# Nanobody mutations against the phage XkdN-like protein

Target, the phage XkdN-like protein: MDNKKEMVTIEDILRRKEYFAKKSEETKQLYIPSLDGNIEISKPDRMLCLDAIEMEDAVEGDKYFVYEIVKSPNLKSEKLHAEFGCKDNPLDIVDVLKDNPLDIVDVLFEAGEITDIVKIATKFAGFGVVEEIEDLKN

Starting nanobody (VHH): QVQLVESGGGLVQAGGSLRLSCAASGISVSEMVAAWYRQDPGKQRALVARITVRGRLKYDDSVKGRFTISRDNAKNTVHLQMNSLKPEDTAVYYCNARGLPAPLAYWGQGTQVTVSS

Folding the sequences together gives this model.
């Protein structure tokens, strides 16, 4: 019923110009049971997605993805890393080889929560949401 | 749902060649990190070759110059060309994929490669 949509026009796009200028800054809040509270994630871009899946270790890729998209709380906080014994250099790997700062993700989140955050974030970025129009013959 | 189906294994004489194929469904080979792993009896799977979405290649040292991983986007398949085969290449070979929308690893059921002296 609501699958029937009209063709998008240039004027339809221009009426929403400000939305399109800002959509990359959009965030989403997620309830995290192990934290009994909400976090805020950014919309991942294609380059972040590629960097995460191209890491040799898929588990590290998922942790890297979460580490980069969570904006609140700040997972890169020096105070946070000092308190949990993680190295305090975030993944600025272009600078120095470091112990694994991504371990903060394992400290704060259950393994299943990490997986769920990745799935929600990739859907938030538009993966798996485009539909082909069904053939209407019959 | 992602499925990976390997083919092309078999018995071959040392010095011969085989071409392994991995037919993918539910995921585009152009949007995935694809790899071939081998498993020897009683051992963990070991990386043989990998190709990233952006086309970067990695090979185990023992196969460099002899094996080539590639993608065929039109047929949605990944290949491993295995040349100059040696008895020590004998193993079960598995296709592996990682990609979006869910960065989960997917595995094929494996194909046996046996290289006789």
């Amino acid at each position: 019923m609501d699958n029937k949509k009209e063709m998008v026009t240039i004027e339809d796009i221009l009426r929403r110009k400000e939305y399109f200028a800002k959509k990359s800054e959009e965030t989403k809040q997620l309830y995290i049971p192990s934290l009994d509270g909400n976090i805020e994630i950014s919309k991942p871009d294609r380059m972040l997605c590629l960097d995460a899946i191209e890491m040799e270790d898929a588990v590290e890729g998922d942790k890297y993805f979460v580490y980069e998209i969570v904006k609140s709380p700040n997972l890169k906080s020096e105070k946070l890393h000092a308190e949990f014994g993680c190295k305090d250099n975030p993944l600025d790997i272009v600078d120095v080889l470091k112990d694994n700062p991504l371990d903060i993700v394992d400290v704060l989140f259950e393994a299943g929560e990490i997986t769920d955050i990745v799935k929600i974030a990739t859907k938030f970025a538009g993966f798996g949401v485009v539909e082909e129009i069904e053939d209407l013959k019959n | 749902q992602v499925q990976l189906v390997e083919s092309g294994g078999g018995l071959v004489q040392a010095g011969g060649s085989l071409r392994l194929s991995c037919a993918a469904s539910g995921i585009s080979v152009s949007e995935m990190v694809a790899a071939w792993y081998r498993q020897d009896p009683g051992k963990q799977r070991a990386l043989v070759a990998r190709i990233t979405v952006r086309g970067r290649l990695k090979y185990d040292d023992s196969v460099k110059g002899r094996f080539t991983i590639s993608r065929d986007n039109a047929k949605n398949t990944v290949h491993l060309q295995m040349n100059s085969l040696k008895p020590e290449d004998t193993a079960v070979y598995y296709c592996n994929a990682r990609g979006l929308p869910a960065p989960l690893a997917y595995w094929g059921q494996g194909t046996q490669v046996t290289v006789s002296s």

The site was mostly helical, spanning target residues from R46 to F65 and from T115 to F127. The binder's CDR2 formed salt bridges with target D51, E54 and E56, CDR1 reached target R46, I53 and E54, and CDR3 covered target C49, I53, A58, V118 and F127. Numbering is sequential along each chain, not by an antibody scheme.

All structures and changes in binding were computed, not measured. Each design was built on the best one so far, called the reference, and compared with it.

## P to R at position 103

This CDR3 mutation was predicted to boost binding and became the reference. P103 had rested against target V118, whereas R103 made a backbone hydrogen bond to target D62. The pose shifted: binder L100 left target F127 for F65, V118 and T122, and binder R50 left target E56. Removing proline frees a backbone NH, which may have mattered more than the added charge.

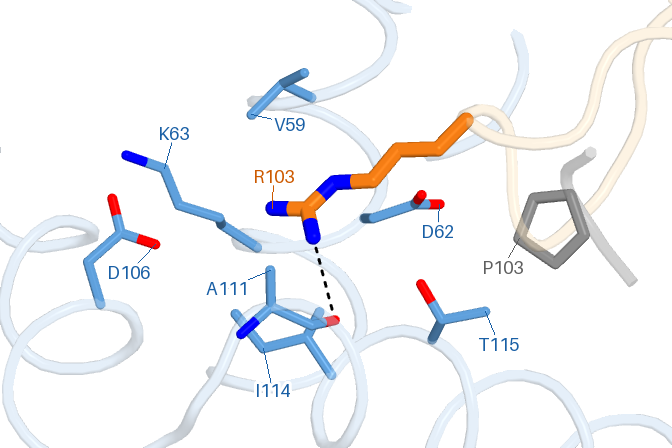
P to R at position 103, with the old binder laid onto the new pose, the old side chain gray, the new one orange, and target residues including D62 and T115 blue. These views use one predicted model apiece and draw its polar contacts as dashes; a bond that most other predictions lack is treated as absent in the text.

## E to F at position 31 and V to P at position 53

The pair was computed to be favorable and was carried forward. In CDR1, F31 traded a salt bridge with target R46 for packing against R46, C49, L50, I53 and F127. In CDR2, P53 kept contact with target L50 and added I53, but lost a backbone hydrogen bond to E54. Better coverage of this largely nonpolar patch probably helped, though neither mutation was tested alone.

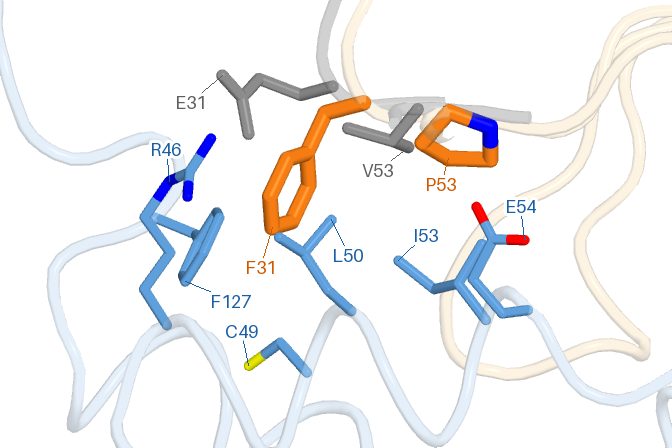
E to F at position 31 and V to P at position 53, with target R46, C49, L50, I53, E54 and F127.

## V to T at position 33

Threonine was predicted to be tolerated, and the reference stayed as it was. In CDR1, V33 had only grazed target I53. The similarly sized T33 hydrogen bonded to that residue's backbone, without evident benefit.

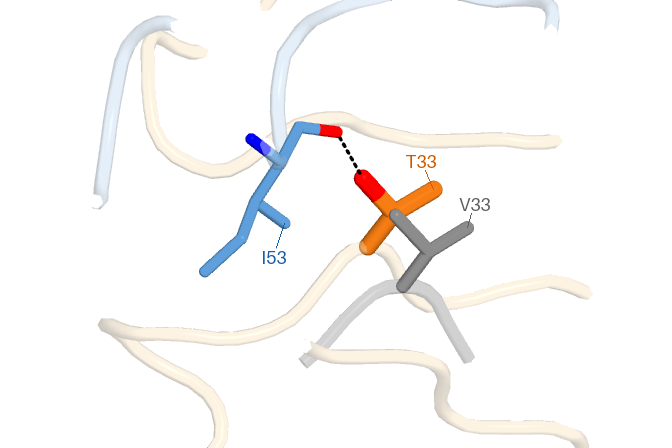
V to T at position 33, beside target I53.

## F to Y at position 31 and R to I at position 54

This design was inferior by the score and was dropped. Y31 gained a hydrogen bond to target R46 but lost C49 and I53. In CDR2, I54 still held target E54 but could not keep the salt bridge to D51. Either loss could have been responsible.

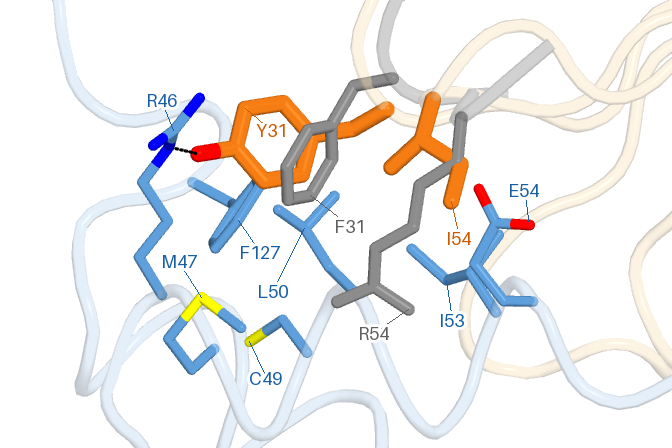
F to Y at position 31 and R to I at position 54, with target R46, L50, E54 and F127.

## V to Y at position 33

Predicted binding was about unchanged, so valine stayed. The longer Y33 reached target E56, packing and hydrogen bonding there. Binder R98 gained hydrogen bonds to the target backbone while binder R56 lost one, so gains and losses may have cancelled.

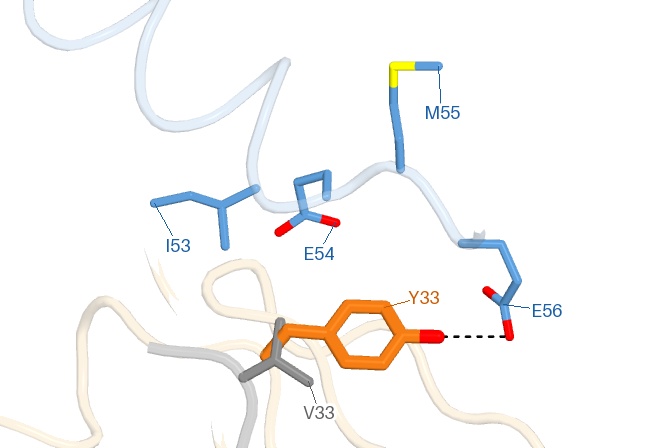
V to Y at position 33, near target I53, E54, M55 and E56.

## R to Y at position 56

This CDR2 mutation was predicted to be severely damaging. R56 had formed a salt bridge with target E54 and a hydrogen bond to its backbone. Tyrosine lacks the charge, but the variant could not be placed reliably, leaving the cause uncertain.

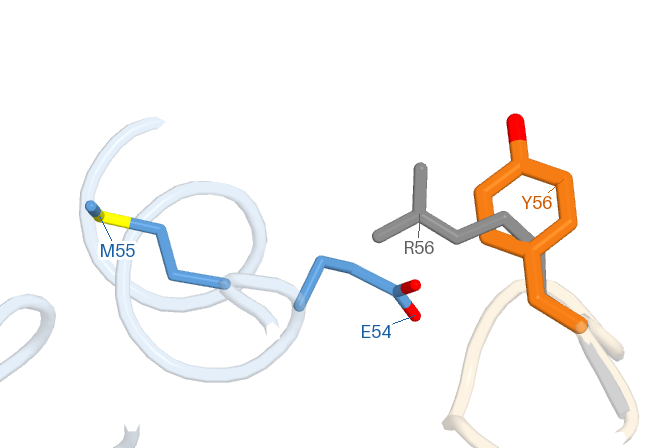
R to Y at position 56, laid onto the earlier design's pose, with target E54 and M55.

## L to F at position 100

Phenylalanine was computed to be unfavorable. L100, in CDR3, had sat among target C49, A52, I53, F65, V118 and T122. F100 kept all but C49, and binder F31 lost its packing against target R46. A rigid ring probably fitted this hydrophobic pocket less well than leucine.

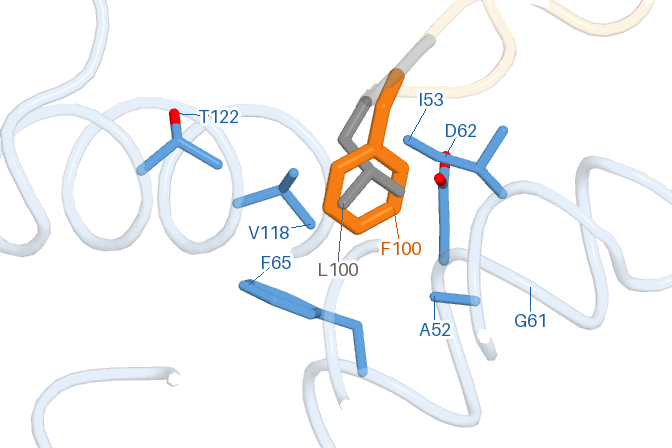
L to F at position 100, among target A52, I53, F65, V118 and T122.

## V to P at position 33

Proline was predicted to diminish binding sharply. P33 packed against target I53, which valine had only brushed, so the contacts did not explain the result. Proline may have strained the backbone at the end of CDR1.

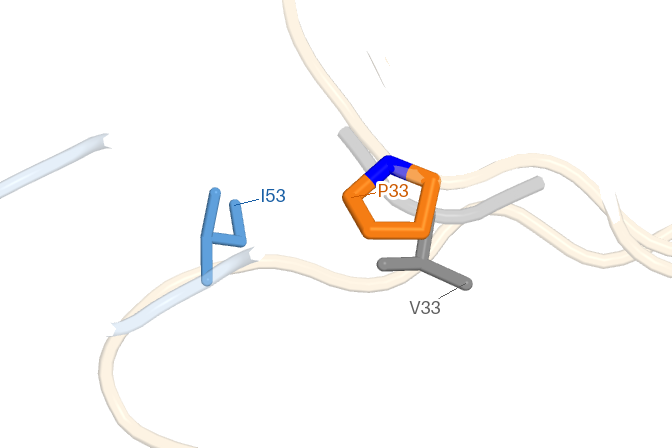
V to P at position 33, beside target I53.

## R to L at position 98

This CDR3 design was far inferior by the score. R98 had lain against target A58, and the variant had no dependable pose. In several other designs arginine donated hydrogen bonds to the target backbone, an ability that leucine's side chain lacks and that may have mattered.

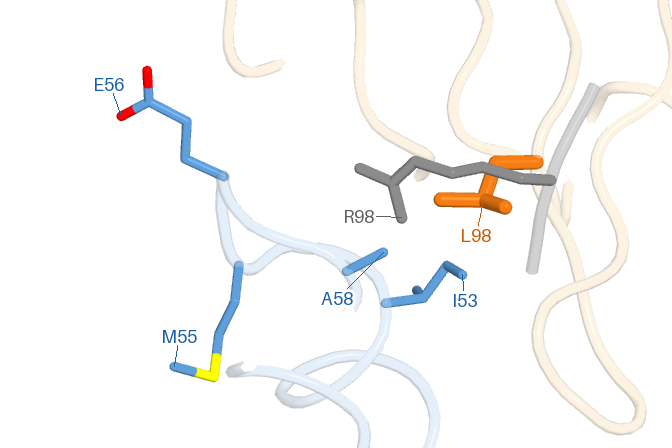
R to L at position 98, with target I53, M55, E56 and A58.

## P to Y at position 53

Tyrosine here was computed to be highly unfavorable. Binder P53 had fitted against target L50 and I53, and no trustworthy complex emerged for Y53. Since valine and proline had both been accommodated, the large ring may have lacked room against the helix.

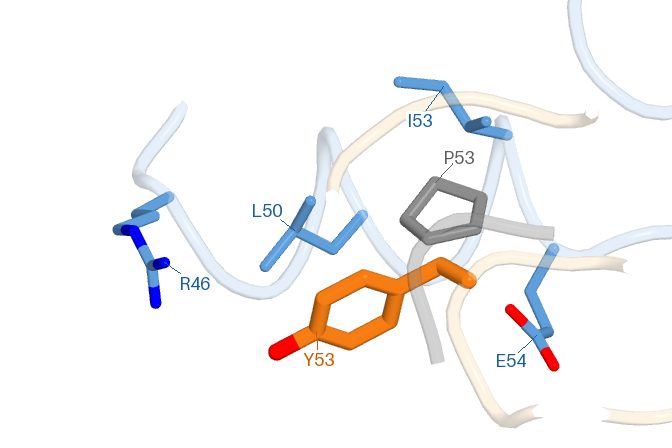
P to Y at position 53, with target R46, L50, I53 and E54.

## L to Y at position 100

This mutation was predicted to be very damaging. Leucine had filled the pocket around target I53, F65 and V118, while the placement of Y100 remained unresolved. Tyrosine fared worse than phenylalanine, suggesting that a hydroxyl in nonpolar surroundings added to the cost of the ring.

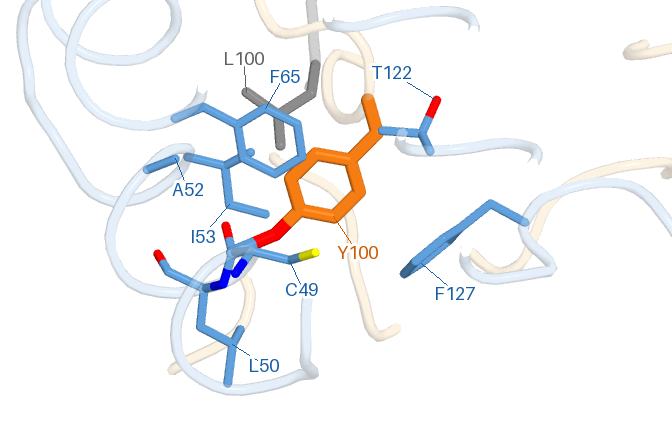
L to Y at position 100, with target C49, A52, I53, F65 and T122.

## F to R at position 31

Arginine was predicted to be tolerated but was not adopted. F31 had covered the patch around target C49, L50 and F127, whereas R31 only skimmed target I53. A regained salt bridge between binder R54 and target E54 may have compensated. The aromatic ring thus appeared dispensable despite its broad contact.

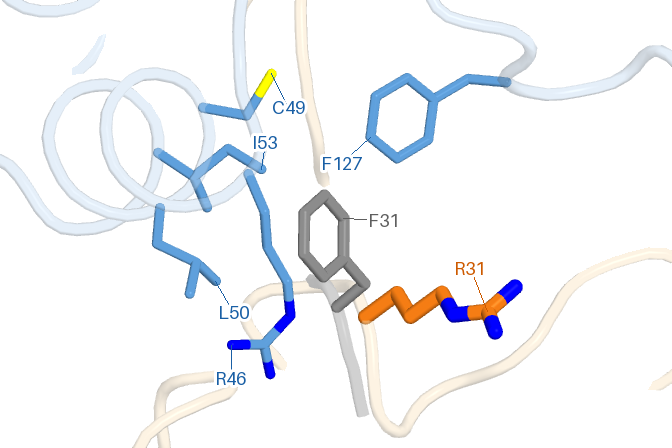
F to R at position 31, with target R46, C49, L50, I53 and F127.

## R to Y at position 54 and L to D at position 104

Together these were computed to be neutral, and neither was kept. Y54 replaced the salt bridge to target D51 with a hydrogen bond, retained E54 and added packing against L50. In CDR3, D104 formed a salt bridge with target K119, where leucine had packed. The two effects could have been small or opposed.

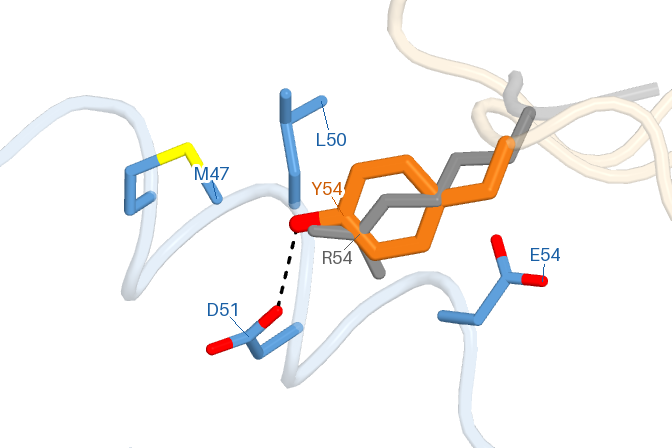
R to Y at position 54, with target M47, L50, D51 and E54.

## R to T at position 103

Threonine was predicted to be advantageous and entered the reference. By this stage R103 had made only glancing contact with target D62 and T115. T103 nestled against target A58 and V59 and hydrogen bonded to D62 through both backbone and side chain. A short hydroxyl-bearing residue seemed to suit this aspartate better than a long cationic one. Meanwhile, the salt bridge to target E54 passed from binder R56 to binder R54.

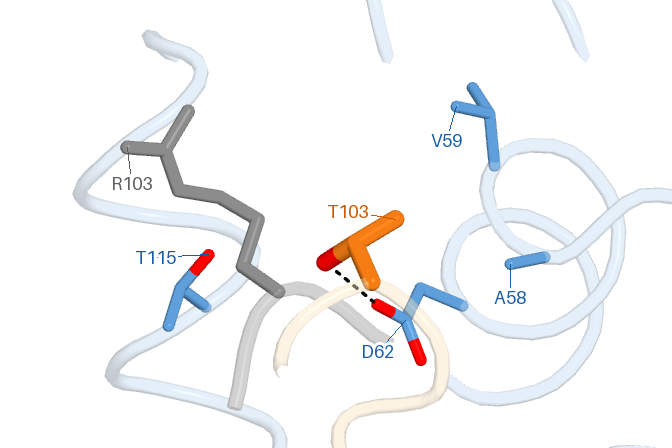
R to T at position 103, with target A58, V59, D62 and T115.

## P to L at position 101 and A to P at position 102

These CDR3 mutations were predicted to diminish binding greatly. P101 had lain against target T115, V118 and K119, while A102 had touched target A58 and made a backbone hydrogen bond to D62. No reliable pose was found. Proline at 102 removes the backbone NH, a plausible cause, but the mutations were not separated.

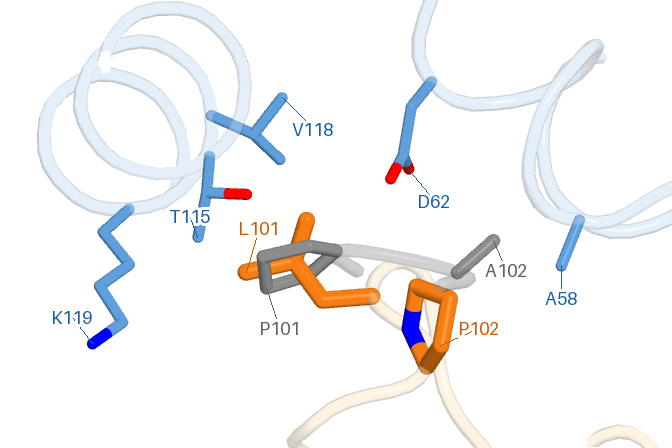
P to L at position 101 and A to P at position 102, with target A58, D62, T115, V118 and K119.

## A to I at position 102

Isoleucine was inferior by the score. It preserved alanine's contacts and added packing against target V59 and D62. However, binder T103 lost target A58 and V59, and binder L100 lost target T122. The extra bulk apparently displaced its neighbors.

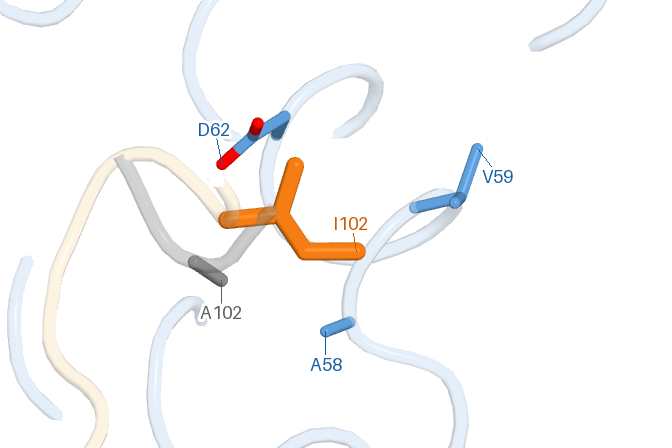
A to I at position 102, with target A58, V59 and D62.

## L to M at position 104

Methionine was predicted to be tolerated, and leucine remained. L104 had scarcely reached target K119, while M104 packed against both K119 and T115. Binder R56 also regained its salt bridge with target E54, yet these additions made no clear difference.

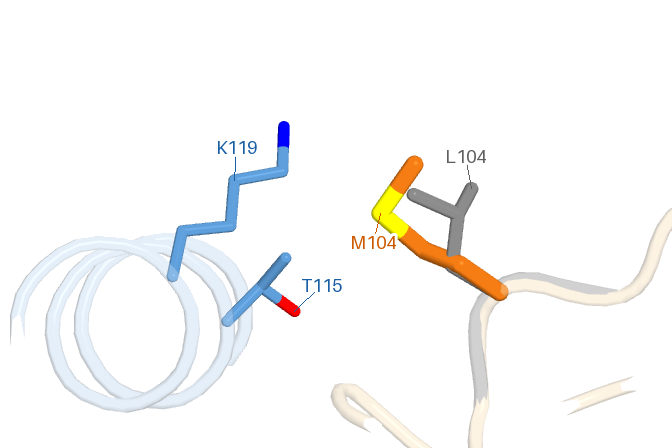
L to M at position 104, with target T115 and K119.

## V to T at position 33 and T to V at position 52

This pair was superior by the score and became the reference. T33 exchanged packing against target I53 for a hydrogen bond to its backbone. In CDR2, V52 still packed against target E54 but gave up threonine's hydrogen bond. Hydrogen bonds from binder R54, R56 and R98 to the target backbone also rearranged. T33 alone had been neutral in an earlier reference, so the gain may have come from V52 or from the combination in this background.

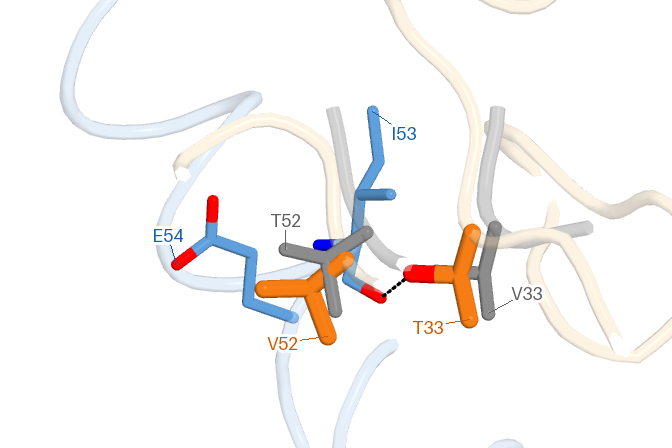
V to T at position 33 and T to V at position 52, with target I53 and E54.

## The resulting design and what the predictions favored

The best design was this last reference: QVQLVESGGGLVQAGGSLRLSCAASGISVSFMTAAWYRQDPGKQRALVARIVPRGRLKYDDSVKGRFTISRDNAKNTVHLQMNSLKPEDTAVYYCNARGLPATLAYWGQGTQVTVSS

It carried F31, T33, V52, P53 and T103, had a confidently modelled interface, and was far superior to the start by the score.

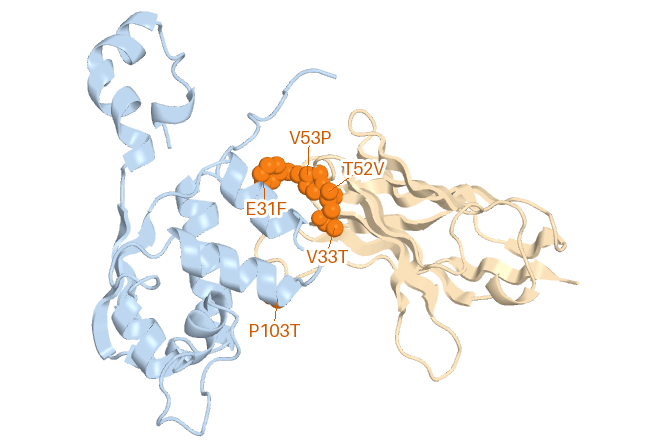
The whole final complex, with the target pale blue, the binder pale orange and side chains that differ from the start as orange spheres.

The predictions favored a closely fitted CDR3. Binder L100 supplied an aliphatic side chain for the pocket of target C49, I53, F65, V118 and T122, with binder P101 packed alongside. Small residues followed: alanine at 102 and threonine at 103, whose backbones, together with the threonine hydroxyl, engaged target D62.

Along target L50 to E56, they favored a compact residue at binder position 53, T33 paired with V52, and arginines at 56 and 98 that could reach the target backbone. Binder R54 and K58 complemented the acidic D51, E54 and E56 of the target, although binder positions 54, 31 and 104 allowed some variation.

The changes to avoid, by these predictions, were aromatic rings at 100, tyrosine at 53 or 56, leucine at 98, proline at 33 and bulk at 102, along with the pairs Y31 with I54 and L101 with P102.